# Shaping a minibinder against EngB

The target is the GTP-binding protein EngB from Chryseobacterium, or possibly one domain of it.

Target sequence: MINEEKLKKSITAIHDLLIKIKIMTVNNSSHLEMYNLIDDLEYLPLLILEQEDRTDIFNDALKDLCEKHNFLDVIKKYENG

Starting minibinder: SPKKMTKKQLKNLLEDVQKNYPDLPEDAKAAFDEALSKIDDPDVSDDELFELILEIADKVNDPGALINLAIILYLFAMKN

This is the structural model for those sequences.
């Protein structure tokens, strides 16, 4: 299975989306917490690329960042669904 | 730990974004409707679903909605 190459392609696409959001939020103080969340989320893929079978570590880190920035809607819905 | 994000979980997450952001542009709403209709189609691959969600994000103009979609894409990519 070519899971690693597929994952890298997906990470690249998500990274491009994060950059778009970062640009949208950079000049608006009401979006400061969103900007800071995006800044943290950009580095999550490093946890995956260096460690095989670390999906749970990635998801825990994603949850912790969403909690840090008080942006939990998706995480809570995912955990309850 | 959970194995794979189910199509039911993905559908619920996308529907929740739709519900919480009802004022999206019409082309974004259409892209949501297309993705949701395709989730239950057995001929649609996870790669195709990922691309459909990216197409939604390309049409969305609200940073909160976009962050939610990015988180959904991360969860989907890690589990599938």

All structures and outcomes here come from computational predictions assessed at the interface, not from measurements.

## The edges of the interface

What happens with threonine in place of Ala77? This alanine, on the binder's helix 4, only grazes the target's Leu7, Ser10 and Ile14. The candidate scores level with the starting sequence, which remains the working design. Threonine rests against the target's Ser10, but the binder's Asn80 loses a backbone hydrogen bond to target Lys6.

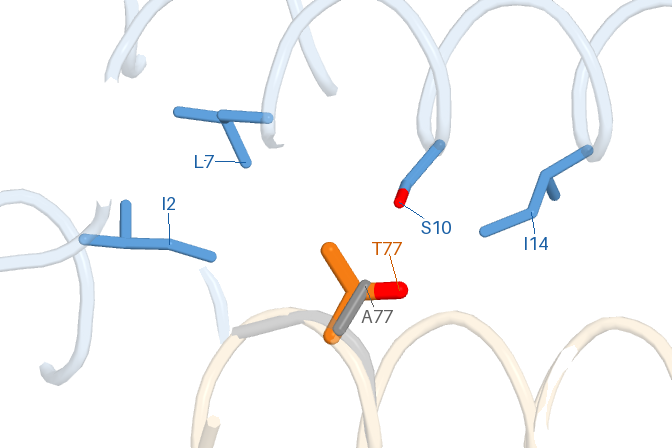
Threonine (orange) in place of the binder's Ala77 (gray), with the target's Leu7, Ser10 and Ile14 in blue. Dashes in these pictures mark polar contacts in a single prediction; the description keeps to bonds found in a majority of the models.

Does histidine in place of Asn61 matter? This binder loop residue sits at the fringe of the target's Met24. The ranking hardly moves. Histidine stays just as peripheral, so its ring probably has little to act on.

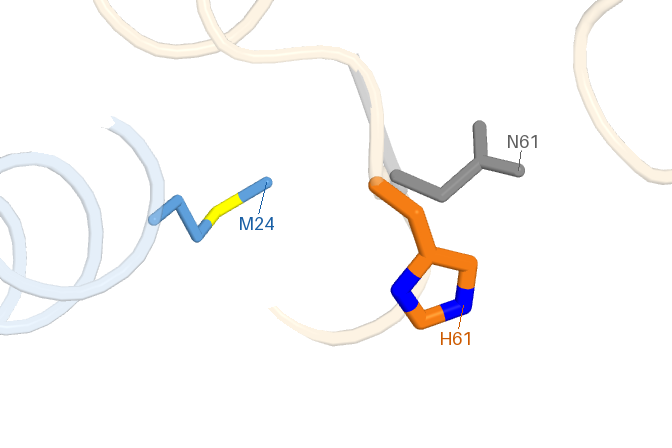
Histidine in place of Asn61, near the target's Met24.

How about serine in place of Asp58, on helix 3, where the aspartate brushes the target's Lys20? The prediction is essentially unchanged. Serine makes equally little contact, suggesting that the negative charge contributes little despite the nearby lysine.

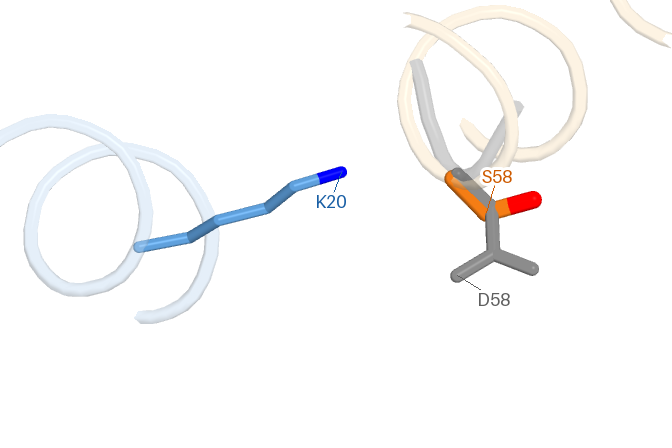
Serine in place of Asp58, near the target's Lys20.

## The hydrophobic face of helix 4

What does phenylalanine in place of Leu75 do? The leucine nestles among the target's Leu62, Ile75 and Tyr78. This candidate ranks lower. The ring keeps those neighbors and also reaches the target's Asn59 and Val74, so extra contact is not enough. A broad, rigid side chain may suit the space less well.

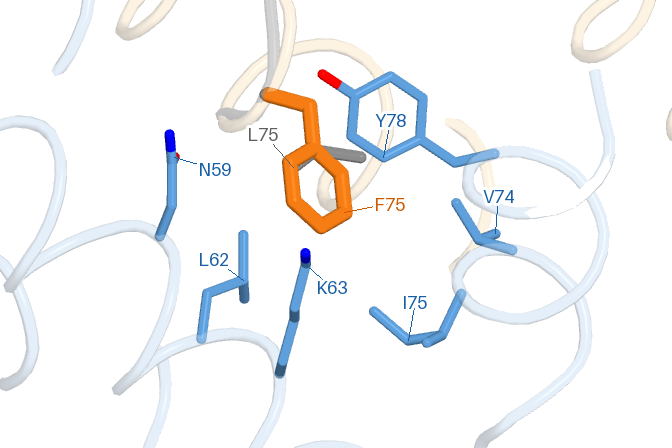
Phenylalanine in place of Leu75, among the target's Asn59, Leu62, Val74, Ile75 and Tyr78.

And valine in place of Ala70, which lies against the target's Leu17? The two designs come out about even. Valine extends to the target's Leu18, so there seems to be room for a slightly larger side chain, but no clear reward.

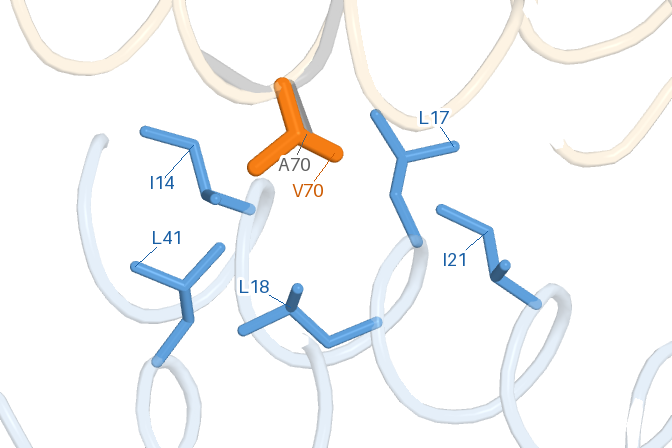
Valine in place of Ala70, beside the target's Leu17 and Leu18.

What comes of leucine in place of Tyr74? The tyrosine occupies a hydrophobic pocket formed by the target's Ile14, Leu18, Leu44, Phe58 and Leu62, and hydrogen-bonds to the backbone of target Leu41. Predicted binding stays much the same. Leucine retains Ile14, Phe58 and Leu62 and picks up Pro45 in that pocket. It cannot form the hydrogen bond, which therefore looks dispensable.

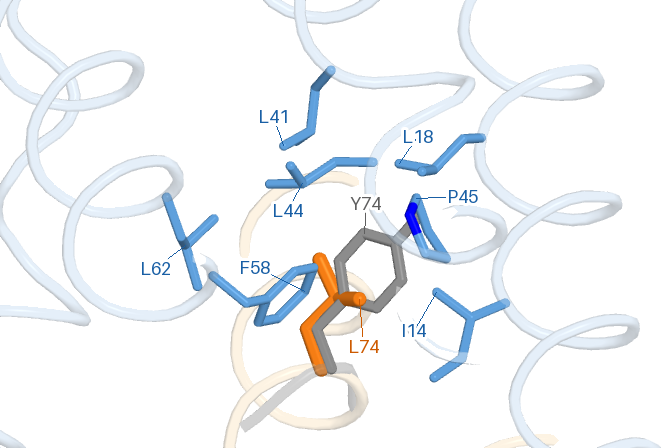
Leucine in place of Tyr74, with the target's Ile14, Leu41, Pro45, Phe58 and Leu62.

## Helix 1 and positions along helix 4

How does glutamine in place of Leu13 fare? From the binder's helix 1, leucine covers the target's Val74, Lys77 and Tyr78. The modelled interface deteriorates. Glutamine touches Val74 and hydrogen-bonds to its backbone but lets go of Lys77 and Tyr78, probably a poor exchange for leucine's nonpolar cover.

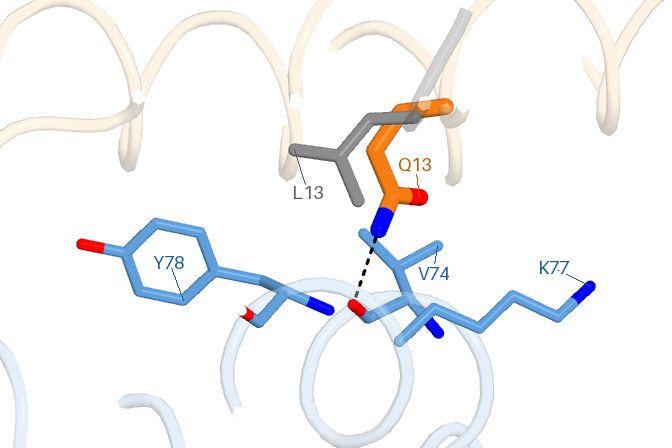
Glutamine in place of Leu13, by the target's Val74, Lys77 and Tyr78.

What follows from glycine in place of Pro63? The proline, at the start of helix 4, meets the target's Met24, Thr25 and Met34. The candidate scores far below the working design. The prediction cannot place this binder reliably, so there are no new contacts to interpret. Glycine plausibly removes both a nonpolar surface and the stiffness that sets up the helix.

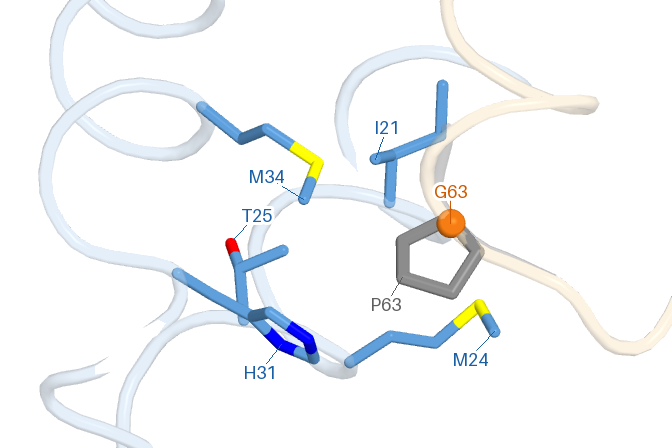
Glycine in place of Pro63, laid onto the earlier design's pose near the target's Met24, Thr25 and Met34.

What about arginine in place of Leu75, the binder residue held among the target's Leu62, Ile75 and Tyr78? It comes out behind in the prediction. Arginine hydrogen-bonds to the target's Asn59 but loses target Ile75, while the binder's Ile71 slips off target Cys66 and Val74. A long, charged side chain seems to disturb this hydrophobic cluster.

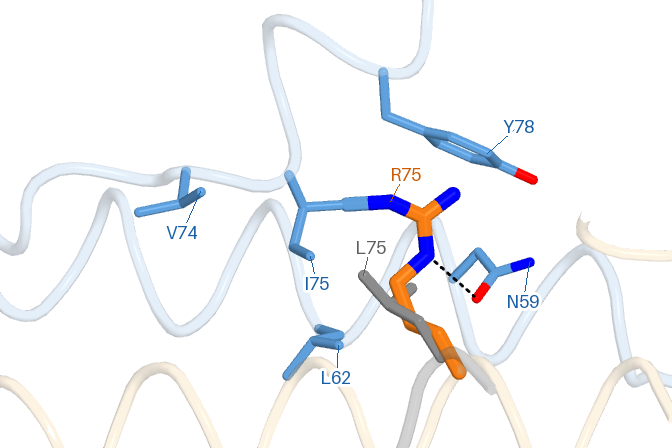
Arginine in place of Leu75, with the target's Asn59, Leu62, Ile75 and Tyr78.

Where does serine in place of Leu13 lead, given that leucine spans the target's Val74, Lys77 and Tyr78? Predicted binding is much weaker. Of those residues, serine reaches only Tyr78. New hydrogen bonds from the binder's Gln9 and Asn68 do not make up the difference, and serine is probably too small and polar to cover this patch.

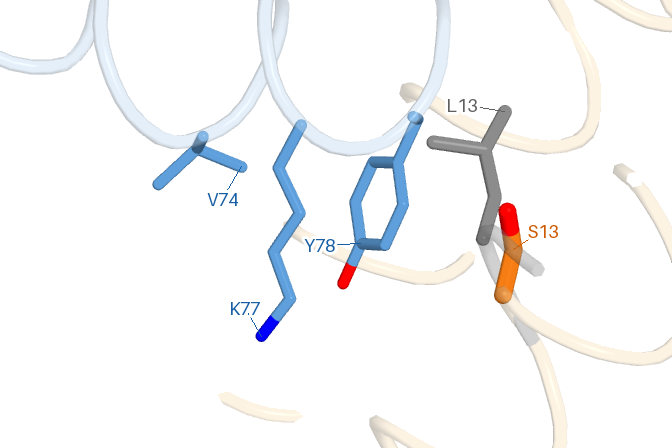
Serine in place of Leu13, facing the target's Val74, Lys77 and Tyr78.

Does asparagine in place of Leu66 change things? This helix 4 leucine leans on the target's Lys20, Ile21 and Met24. The candidate ranks alongside the working design. Asparagine keeps only Ile21, and the binder's Val60 gains a backbone hydrogen bond to target Lys20. The position may be exposed enough to accept a polar group.

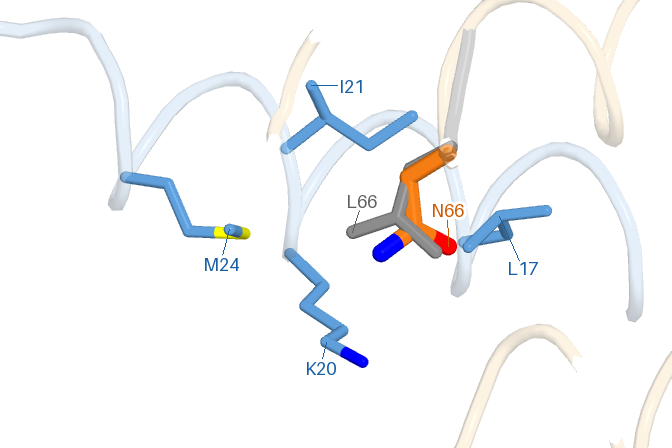
Asparagine in place of Leu66, near the target's Lys20, Ile21 and Met24.

## The binder's C-terminal end and helix 1

What is the effect of phenylalanine in place of Tyr74? Tyrosine sits between the target's Ile14, Leu18, Leu44, Phe58 and Leu62, with a hydrogen bond to the backbone of target Leu41. The modelled interface improves, and this becomes the working design. Phenylalanine gives up that bond, Leu18 and Phe58, but reaches the target's Pro45 and Ile48. Since leucine only matched tyrosine, the pocket appears to prefer a full ring without a polar hydroxyl to bury.

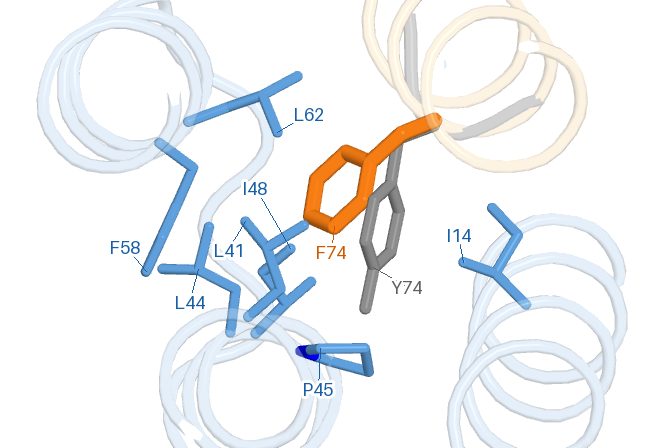
Phenylalanine in place of Tyr74, among the target's Ile14, Leu44, Pro45, Ile48 and Leu62.

With Phe74 carried forward, how does phenylalanine in place of Met78 do? The methionine, at the end of helix 4, touches the target's Ile48 and Phe58. The mutation scores below the working design. The ring keeps both and adds the target's Leu7, Ile11 and Ile14, so the contacts alone do not explain the drop.

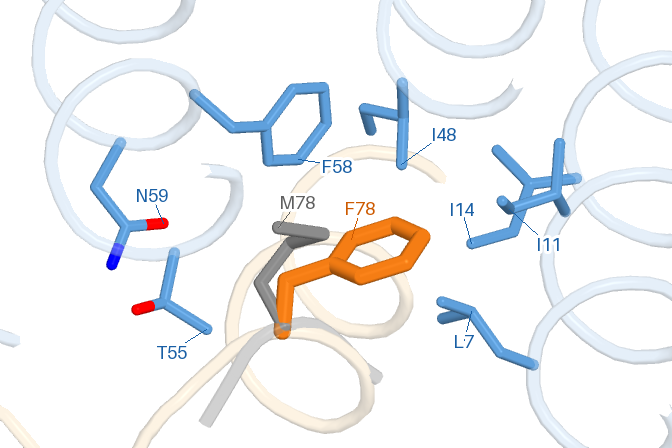
Phenylalanine in place of Met78, with the target's Leu7, Ile11, Ile14, Ile48 and Phe58.

What happens with isoleucine in place of Leu13, still lying across the target's Val74, Lys77 and Tyr78? The candidate ranks lower. Isoleucine touches the same residues, leaving no obvious cause. Its branch close to the backbone may suit the helix or the patch less well, which would make shape matter as well as hydrophobicity.

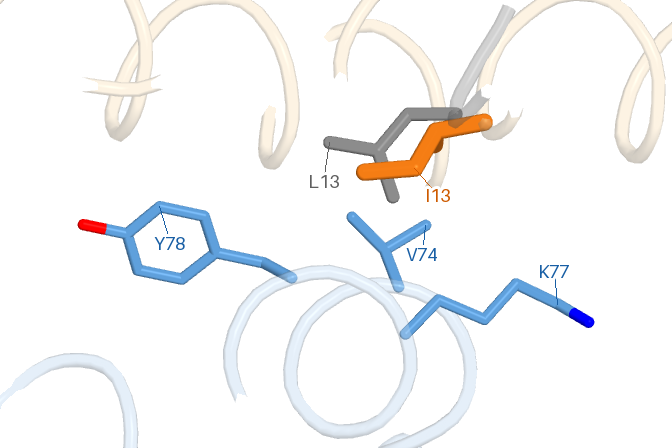
Isoleucine in place of Leu13, against the target's Val74, Lys77 and Tyr78.

And asparagine in place of Lys79? The lysine, in the tail after helix 4, rests on the target's Tyr78. Predicted binding is stronger, so Asn79 joins Phe74 in the working design. Asparagine hydrogen-bonds to the target's Asn59 and Tyr78, although the binder's Leu13 loses touch with that tyrosine. A short amide, able to both donate and accept, probably fits this polar rim better than a flexible lysine.

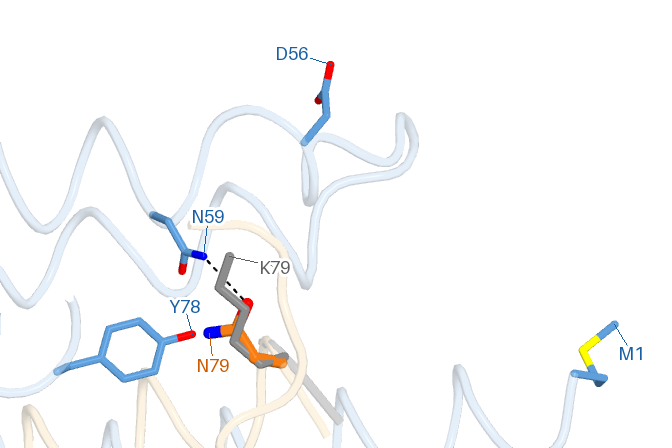
Asparagine in place of Lys79, with the target's Asn59 and Tyr78.

## Around helices 3 and 4

In this background, does serine in place of Asp58 make a difference? Aspartate still only skims the target's Lys20. The candidate again lands level and is not kept. Serine remains on the margin too, consistent with a position that contributes little.

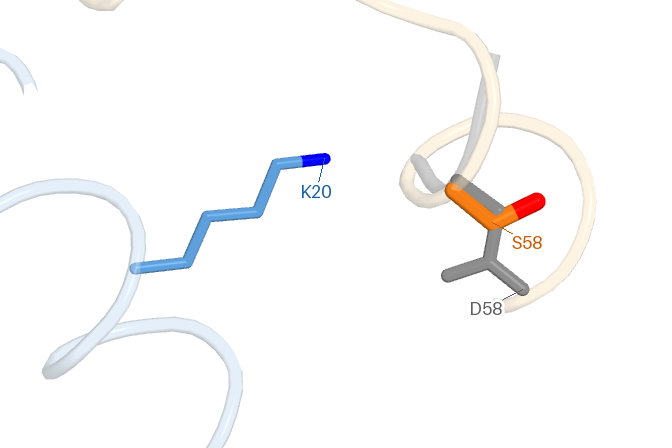
Serine in place of Asp58, beside the target's Lys20.

What does phenylalanine in place of Met78 do with Asn79 next door? Methionine now contacts the target's Leu7, Ile48, Thr55 and Phe58. The candidate comes out ahead in the prediction and becomes the working design. The ring sits among the target's Leu7, Ile11, Pro45, Ile48 and Phe58, and a backbone hydrogen bond forms to target Thr55. This mutation ranked lower when the binder had Lys79, the only sequence difference between the two settings. Asn79 may hold the helix end where the ring can fit.

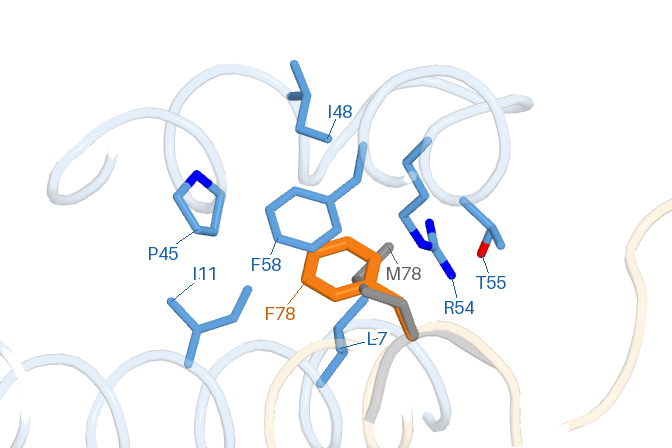
Phenylalanine in place of Met78, with the target's Leu7, Ile11, Pro45, Ile48, Thr55 and Phe58.

How about glutamine in place of Gly64, which lies early in helix 4 and scarcely reaches the target's Met34? The modelled interface deteriorates. Glutamine finds the target's Phe71, but the binder's Leu66 loses target Leu17 and its Phe78 loses target Pro45. Other contacts appear, so the cause is uncertain, though the added bulk may nudge the helix.

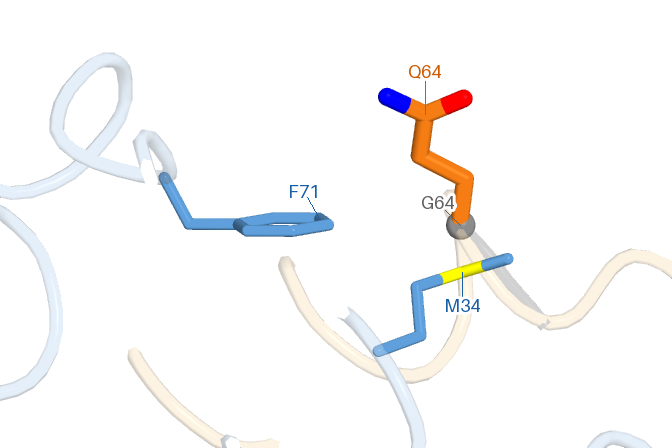
Glutamine in place of Gly64, near the target's Met34 and Phe71.

What results from lysine in place of Leu75, which still fits among the target's Leu62, Ile75 and Tyr78? It scores below the working design. Lysine hydrogen-bonds to the target's Asn59 and keeps target Ile75, but loses Leu62 and Tyr78. The binder's Gln9 also parts from target Tyr78 and Gly81. As with arginine, a polar bond seems not to repay the lost hydrophobic fit.

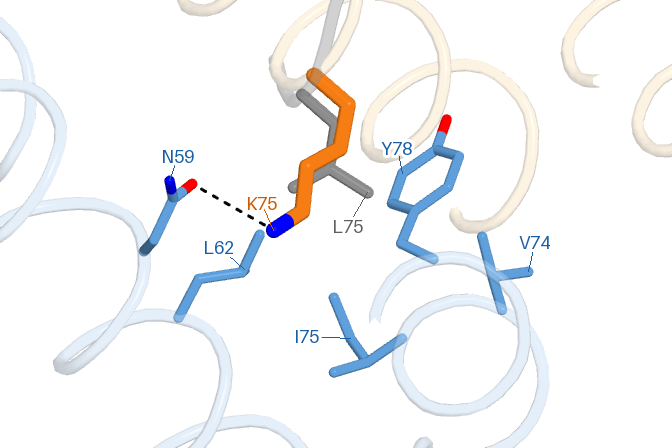
Lysine in place of Leu75, with the target's Asn59, Leu62, Ile75 and Tyr78.

## What EngB wants from a binder

The best design carries Phe74, Phe78 and Asn79. It ranks far higher than the starting sequence, and its interface is predicted with confidence.

Final sequence: SPKKMTKKQLKNLLEDVQKNYPDLPEDAKAAFDEALSKIDDPDVSDDELFELILEIADKVNDPGALINLAIILFLFAFNN

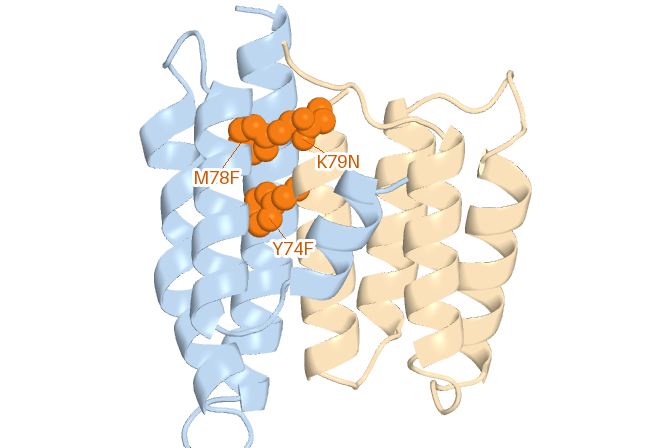
The final complex, with the target in pale blue, the binder in pale orange and the side chains that differ from the start as orange spheres.

The predictions favor a hydrophobic helix 4 with a polar tip. At binder position 74 they prefer phenylalanine, in the pocket around the target's Ile14, Pro45 and Phe58. At 79 they prefer asparagine, bonding to the target's Asn59 and Tyr78. Phenylalanine at 78, against the target's Leu7, Ile11 and Ile48, is favored only once that asparagine is present.

They also favor keeping the binder's Leu13 and Leu75 on either side of the target's Tyr78, and Pro63 against the target's Met24, Thr25 and Met34. Binder positions 58, 61, 66, 70 and 77 tolerate the mutations tried without clear gain.

The changes to avoid, on this modelling, are polar residues or isoleucine at 13, positive charge or phenylalanine at 75, glycine at 63 and glutamine at 64. An added contact or hydrogen bond is no guarantee of a higher rank, especially when it costs an existing hydrophobic fit.